User: What chemical problem does this site on the RNA polymerase sigma factor SigV, from Planctomycetota, pose for an 80-residue minibinder?

Target: MDRSEILRVLMPERTKQIALAWSILRQSHLSEDAYQDMLARVFENDGIFEGPQHLRDWSWKVLRNRCFELIRQQKYQVTLLDESILNLVDAELERRDTSDMPLRADALRNCIDGLSEKSRETIRMRYFEGLRGKQVAEKLGSKPAAVYKALQRIYVTLAQCIQRKLTALDTGDSIS

Starting binder: MEKLIETAFSFFIDFIQMSVEFGEADDPENIKLLERGNKVFKKIKKAQEKGDLNDELESEIMDLKDGLLEKLIEMAWKSQ

This is the structural model for those sequences.
């Protein structure tokens, strides 16, 4: 693959790849360094790629390995994600189309607007007033356990709403 | 419980992507939330392996989901 083909394939992957690196390294500058190091390795080996998917898979592996190399060089380590959780994050990030992120934010706002007035007020107390579940319960005249379960139902509703809207956005990228 | 876990994980991935996309990755709050997500999901995985999902863990998952949703809303508004 030539340089322009490589850039065309990898540029849409940039945010996902930096997001993976950040989930490992937790520092923006190191995450960018790992990404640039991966790109350098890709261009040094441009003759080996048999197609876009081979390039994506290869670059993803090189990036992950570089992140762990950088971790080993950092003698003052931050707490890493657990390996099993990192594998889940890795798989989900690789699967997602990051070009949809602004639309995900709009979808979240639209789904909040679709909630009942009581549900929106409950979320407002939690987020804007910074009230913990016990304080929300006091204002609503209910028990804290009831507030936690109500919040759980609201978040399930939001997640389902967001997923429906984002599934419509993802039709060209995955079978979900 | 399974739906709660799926929702929390979906928000966790959205949180990671939006932190990077909108330049919030160096925010100490985002780093702490990433670390909290790791701790909670590790507890979930252990509890699933042992069949020991309980009300205390459910409350922790709800609290994580609340914090993730709050951060997602905040970042979405800043990016307009």
């Amino acid at each position: 693959m030539d340089r322009s083909e490589i850039l065309r394939v990898l540029m849409p992957e940039r945010t996902k790849q930096i997001a993976l690196a950040w989930s490992i390294l937790r520092q923006s500058h190191l995450s960018e360094d790992a990404y640039q190091d991966m790109l350098a390795r890709v261009f040094e080996n441009d003759g080996i790629f048999e197609g876009p998917q081979h390039l994506r898979d290869w670059s993803w592996k090189v990036l992950r390995n570089r992140c762990f190399e950088l971790i080993r060089q950092q003698k003052y380590q931050v707490t890493l994600l657990d390996e099993s959780i990192l594998n889940l994050v890795d798989a989900e990030l690789e699967r997602r189309d990051t070009s949809d992120m602004p639309l995900r934010a709009d979808a979240l706002r639209n789904c909040i607007d679709g909630l009942s007035e009581k549900s929106r007020e409950t979320i407002r107390m939690r987020y804007f007033e910074g009230l913990r579940g016990k304080q929300v319960a006091e204002k609503l005249g209910s028990k804290p356990a009831a507030v936690y379960k109500a919040l759980q139902r609201i978040y399930v509703t939001l997640a389902q709403c967001i997923q429906r809207k984002l599934t419509a956005l993802d039709t060209g990228d995955s079978i979900s | 419980m399974e739906k709660l876990i799926e929702t929390a994980f979906s928000f966790f991935i959205d949180f990671i992507q939006m932190s990077v996309e909108f330049g919030e990755a160096d925010d100490p709050e985002n780093i702490k939330l990433l670390e909290r997500g790791n701790k909670v999901f590790k507890k979930i995985k252990k509890a699933q392996e042992k069949g020991d999902l309980n009300d205390e863990l459910e409350s922790e998952i709800m609290d994580l989901k609340d914090g993730l949703l709050e951060k997602l809303i905040e970042m979405a508004w800043k990016s307009q």

Advisor: The binder's three helices have to cover aromatic and aliphatic side chains while accommodating the charged ones among them, many of them arginines. Every statement about binding rests on a prediction, with structures and outcomes alike computed rather than measured. Each edit is made to the template, the best design so far.

User: What does T7V do in helix 1?

Advisor: Predicted binding stays about the same, so the template stands. Thr7 has no consistent partner, and the similarly sized valine only grazes the target's Gln163.

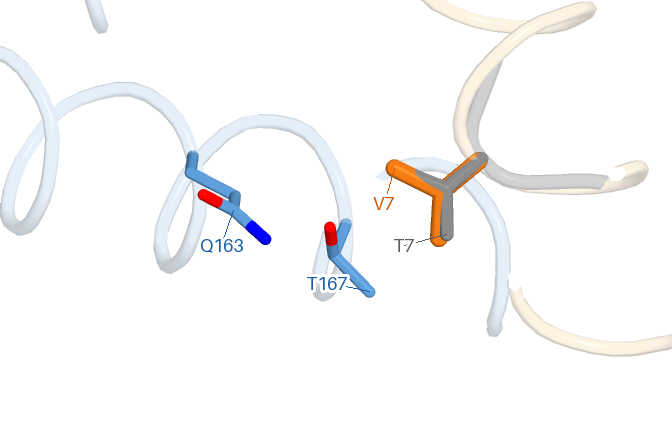
T7V near target Gln163 and Thr167, with the old binder overlaid on the new pose, the old side chain gray, the new one orange and target residues blue. The close-ups each come from a single predicted structure, whose polar contacts are dashed; the text counts only contacts that most of the models share.

User: And L4N+N30M?

Advisor: The design comes out level and is set aside. Position 4 makes no lasting contact as leucine or asparagine. In helix 2, Met30 rests against the target's Trp22, as Asn30 does.

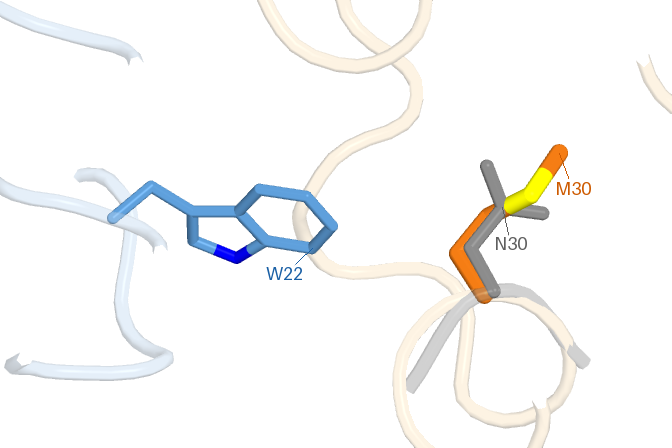
N30M beside target Trp22, with the old binder overlaid.

User: What about F41W+M62S?

Advisor: Neither a gain nor a loss is expected, and the template stays. In helix 2, the larger Trp41 meets the same target residue as phenylalanine, Ile85. Position 62 in helix 3 is unengaged either way, while binder Met18 picks up target Ala105.

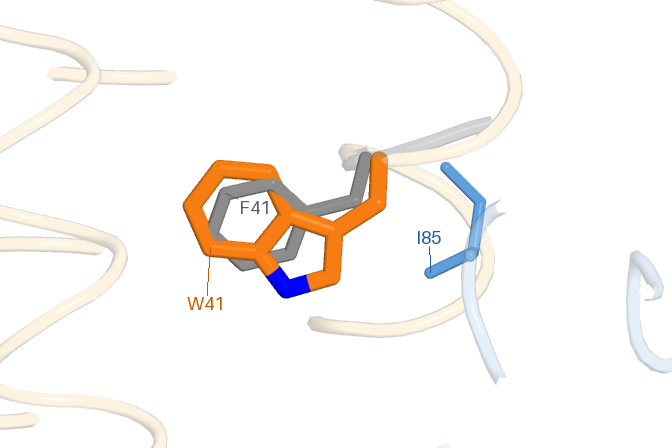
F41W beside target Ile85, with the old binder overlaid.

User: How does Q17L+N38Y fare?

Advisor: It is predicted to strengthen binding and becomes the template. In helix 1, Leu17 gives up glutamine's hydrogen bond to target Arg96, keeps Leu93 and Met101, and adds Lys16 and Thr98. In helix 2, Asn38 lies against target Leu81 and hydrogen-bonds to the backbone of Asp82. Tyr38 bonds to the backbone of target Ser23 instead, and contacts Ser23, Leu81, Ile85 and Leu86.

Both edits plausibly bury more nonpolar surface, with tyrosine still offering a polar tip. Neither can be credited alone, and other contacts shift too: binder Val20 gains target Thr15, while binder Ser10 loses its backbone hydrogen bond to Arg96.

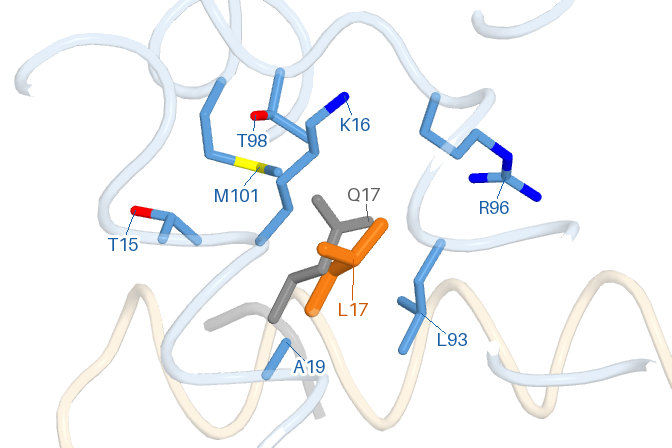
Q17L among target Lys16, Leu93, Arg96, Thr98 and Met101.

User: What happens with the charge reversal E49K?

Advisor: The prediction hardly moves, so Glu49 stays. This helix 2 position holds no stable contact with the target under either charge.

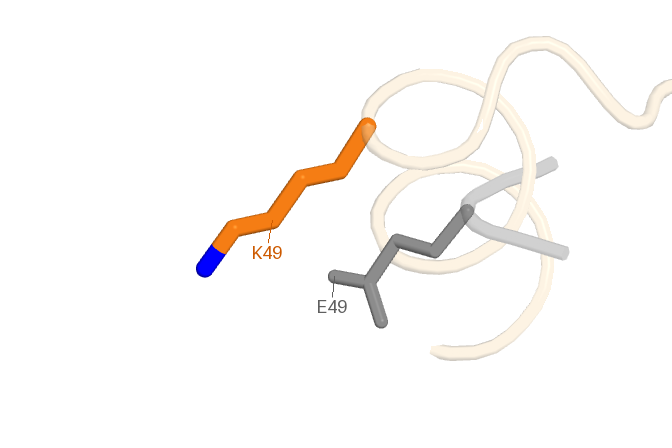
E49K, with no target residue near enough to draw.

User: And F22M, in helix 1?

Advisor: By the model, it is about as likely to bind, and it is not kept. Phe22 sits against target Ala105, which methionine only brushes. A hydrogen bond from binder Glu70 to target Tyr155 also disappears, at no evident cost.

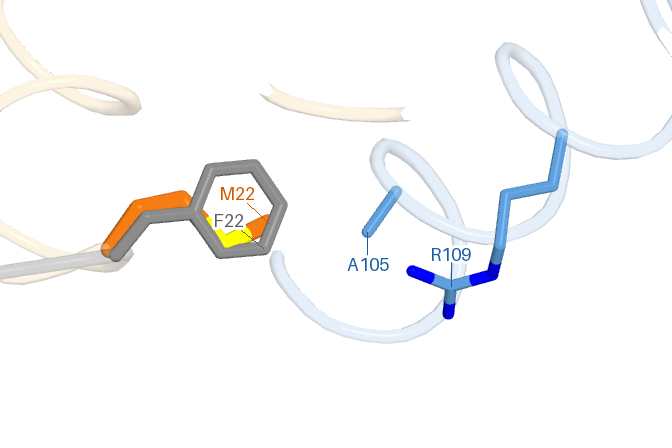
F22M near target Ala105 and Arg109.

User: What does K65I do in helix 3?

Advisor: This design is predicted to bind more tightly and takes over as the template. Lys65 has no regular partner, whereas Ile65 leans on target Tyr155. In helix 1, Lys3 gains target Val156 and Thr7 gains Tyr155 and Ala159, although Leu17 and Met18 let go of target Met101, and Met18 of Leu108. A reasonable inference is that an uncharged, nonpolar side chain lets the binder settle against the helix bearing Tyr155.

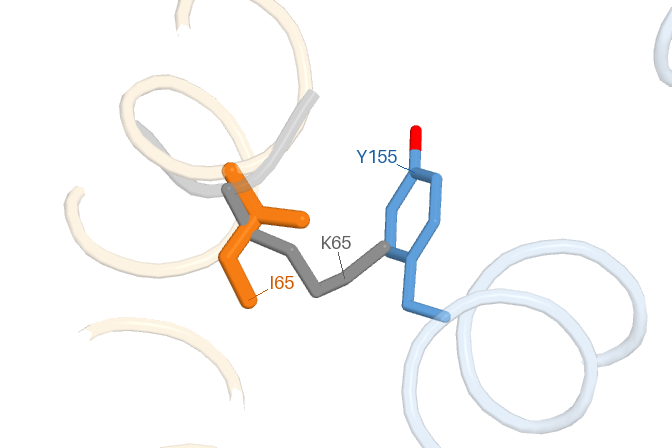
K65I beside target Tyr155, with the old binder overlaid.

User: How does T7V behave on this template?

Advisor: It again leaves predicted binding about where it was, and Thr7 stays. Valine retains threonine's contacts with target Tyr155 and Ala159 and adds Val156. Elsewhere contacts come and go, with binder Phe11 losing target Leu158.

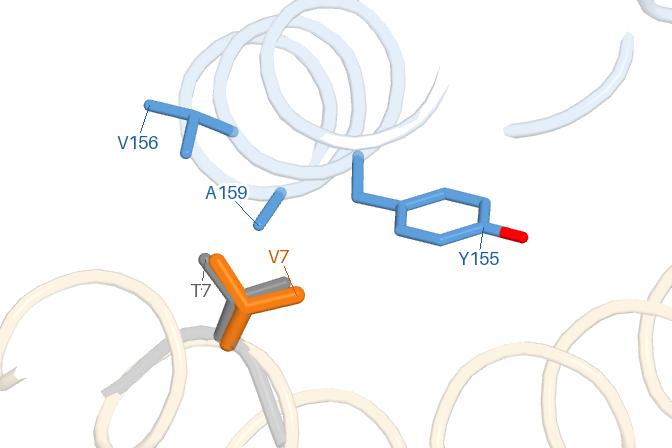
T7V among target Tyr155, Val156 and Ala159.

User: What about I13L+I73Y?

Advisor: The pair is predicted to weaken binding, so both isoleucines stay. In helix 1, Leu13 keeps the same target neighbors: Val89, Glu92, Leu93 and Arg96. In helix 3, Ile73 nestles among target Ile112, Tyr127 and Phe128, but Tyr73 retains only Ile112. Binder Asp66 also loses its hydrogen bond to Tyr127, and binder Trp77 loses Ile112, though Leu17 and Met18 regain target Met101. Tyrosine may be too bulky for this patch, but its effect cannot be separated from that of I13L.

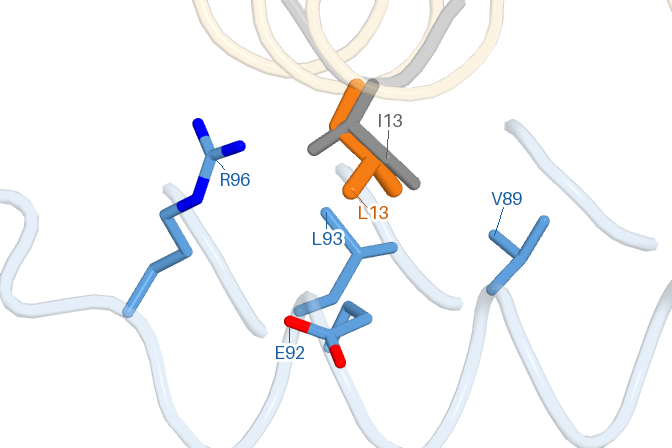
I13L among target Val89, Glu92, Leu93 and Arg96.

User: And I31L+Q80I?

Advisor: It ties with the template in the prediction and is dropped. In helix 2, Leu31 presses on target Trp22 and Arg26, which Ile31 only skims, but binder Asn30 loses Trp22, perhaps offsetting that. At the chain's end, Ile80 lies against target Arg109 just as glutamine does.

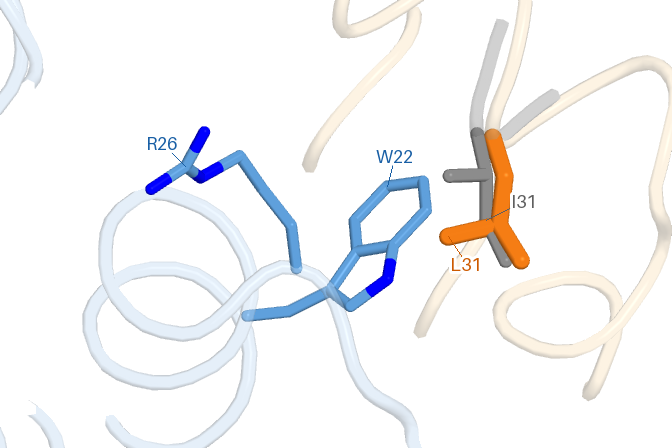
I31L beside target Trp22 and Arg26.

User: What comes of D14E+I65A?

Advisor: Little change in binding is expected, and the template holds. In helix 1, Glu14 preserves aspartate's salt bridges to target Arg96 and Arg104, though not its packing against Arg104. Ala65 still reaches target Tyr155. Unless the edits cancel, this suggests that replacing lysine at position 65 matters more than isoleucine's bulk.

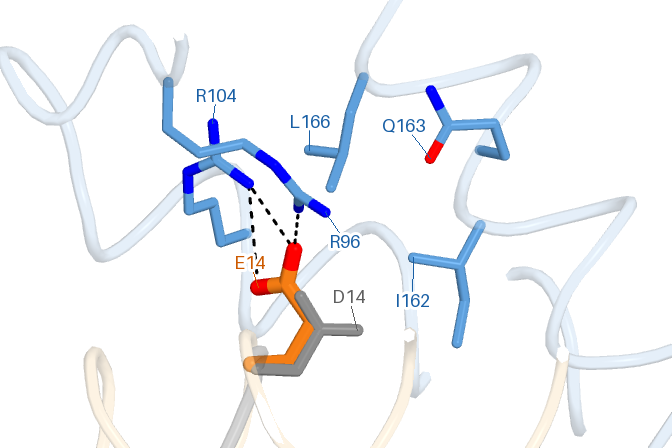
D14E with target Arg96, Arg104 and nearby residues.

User: And D26E, in the loop after helix 1?

Advisor: The model rates it about equal, so Asp26 remains. Either acid makes only glancing contact with target Ser28, and the extra length finds no new partner.

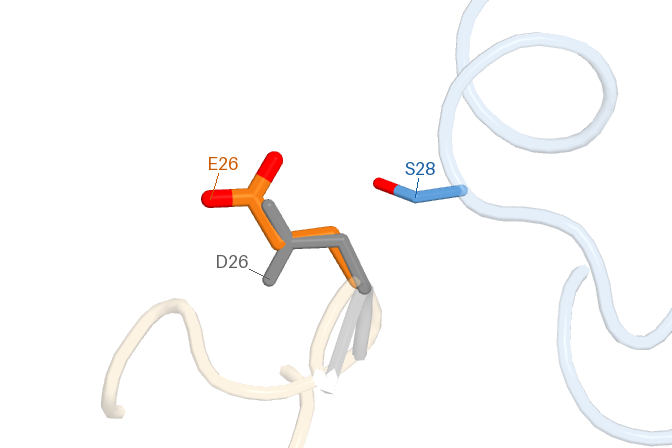
D26E near target Ser28.

User: How about K45R+E70D?

Advisor: These edits are expected neither to help nor to hurt, and are not carried forward. In helix 2, Arg45 reproduces lysine's salt bridge to target Asp82, hydrogen bond to Ser84 and contact with Ile85. In helix 3, Asp70 meets target Tyr127 as glutamate does. Both swaps conserve charge and partners.

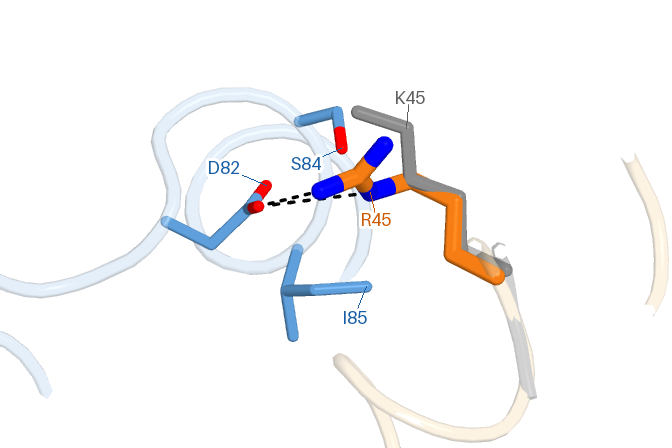
K45R with target Asp82, Ser84 and Ile85.

User: What does I31V+I65L give?

Advisor: Predicted binding is similar, leaving the template in place. Val31, like isoleucine, stays at the fringe of target Trp22 and Arg26. Leu65 maintains the contact with target Tyr155, consistent with that position accepting several nonpolar shapes.

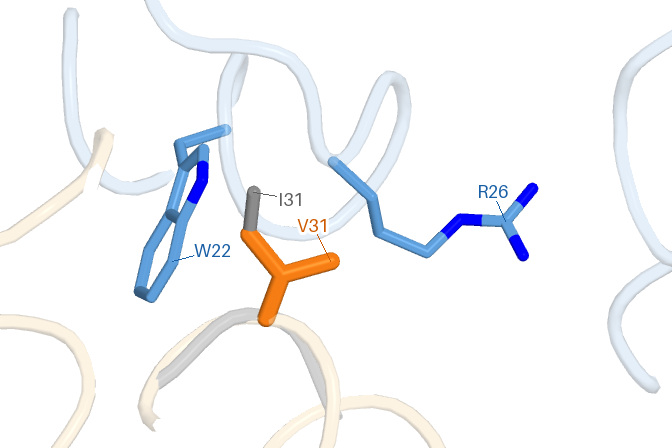
I31V near target Trp22 and Arg26.

User: And F9M+S79D?

Advisor: The prediction is a draw, and neither edit is adopted. In helix 1, Phe9 covers target Leu88, Val89 and Glu92, while methionine keeps only Glu92. In helix 3, Asp79 forfeits serine's hydrogen bond to target Arg109 and forms no salt bridge in return. Binder Phe11 and Tyr38 gain target Tyr155 and Leu86, respectively, but the contacts do not clearly explain why the losses are tolerated.

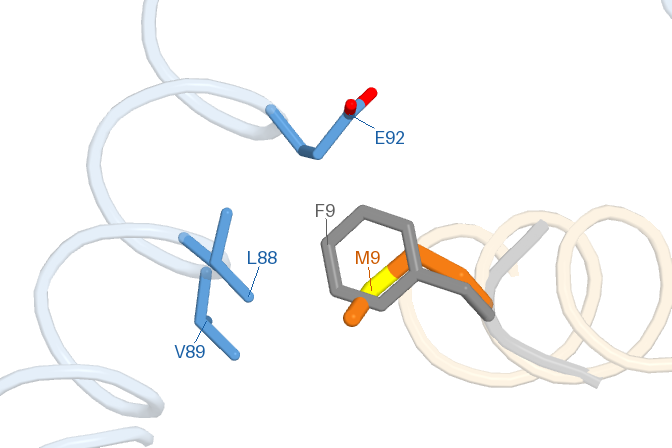
F9M beside target Leu88, Val89 and Glu92.

User: What does E21G do in helix 1?

Advisor: It makes no clear difference to modelled binding, so Glu21 stays. Glutamate rests on target Met101, whereas glycine scarcely reaches Met101 or Thr15. Binder Phe22 takes up contact with Met101, which may compensate.

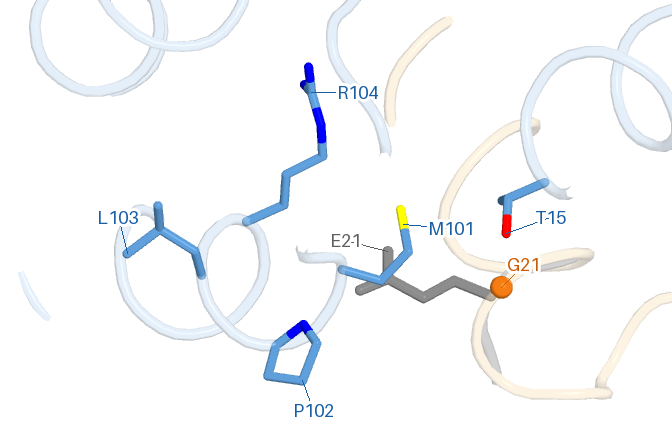
E21G near target Thr15, Met101 and their neighbors.

User: Which design is best overall?

Advisor: The one carrying Q17L+N38Y+K65I. It comes out far ahead of the starting binder in the prediction, and its interface is modelled with confidence.

Final binder: MEKLIETAFSFFIDFILMSVEFGEADDPENIKLLERGYKVFKKIKKAQEKGDLNDELESEIMDLIDGLLEKLIEMAWKSQ

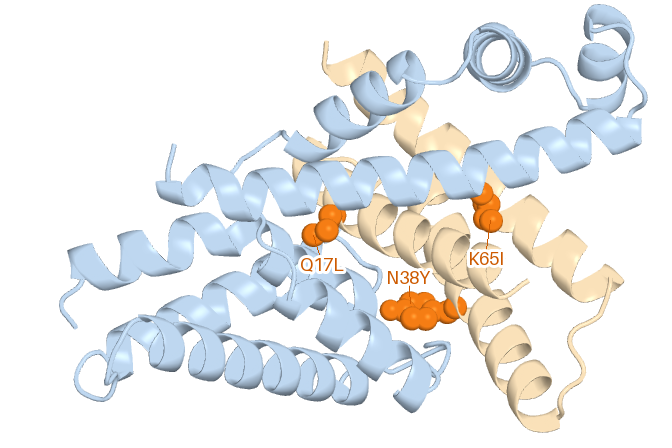
The final complex, with the target pale blue, the binder pale orange and the side chains of Q17L+N38Y+K65I as orange spheres.

User: So what does this target want from a binder?

Advisor: The predictions favor broad nonpolar contact, flanked by matching charges. On helix 1, that means hydrophobic Ile13 and Leu17 against target Leu93, and an acid of either length at position 14 for target Arg96 and Arg104. Binder Phe15, Ile16 and Val20 gather around target Trp22, though no edit tests them.

On helix 2, they favor Tyr38, introduced together with Leu17, which spans target Leu81 and Ile85 and hydrogen-bonds to the Ser23 backbone. Lysine or arginine at position 45 serves target Asp82.

On helix 3, they favor a nonpolar residue over lysine at position 65, facing target Tyr155. Binder Ile73 and Trp77 cover target Ile112 and Phe128, while binder Asp66 pairs with target Arg126 and Tyr127.

They argue against I13L+I73Y, with the large ring at position 73 the likelier cause. They also offer little reward for conservative swaps or for edits at peripheral binder positions such as 26, 31 and 49.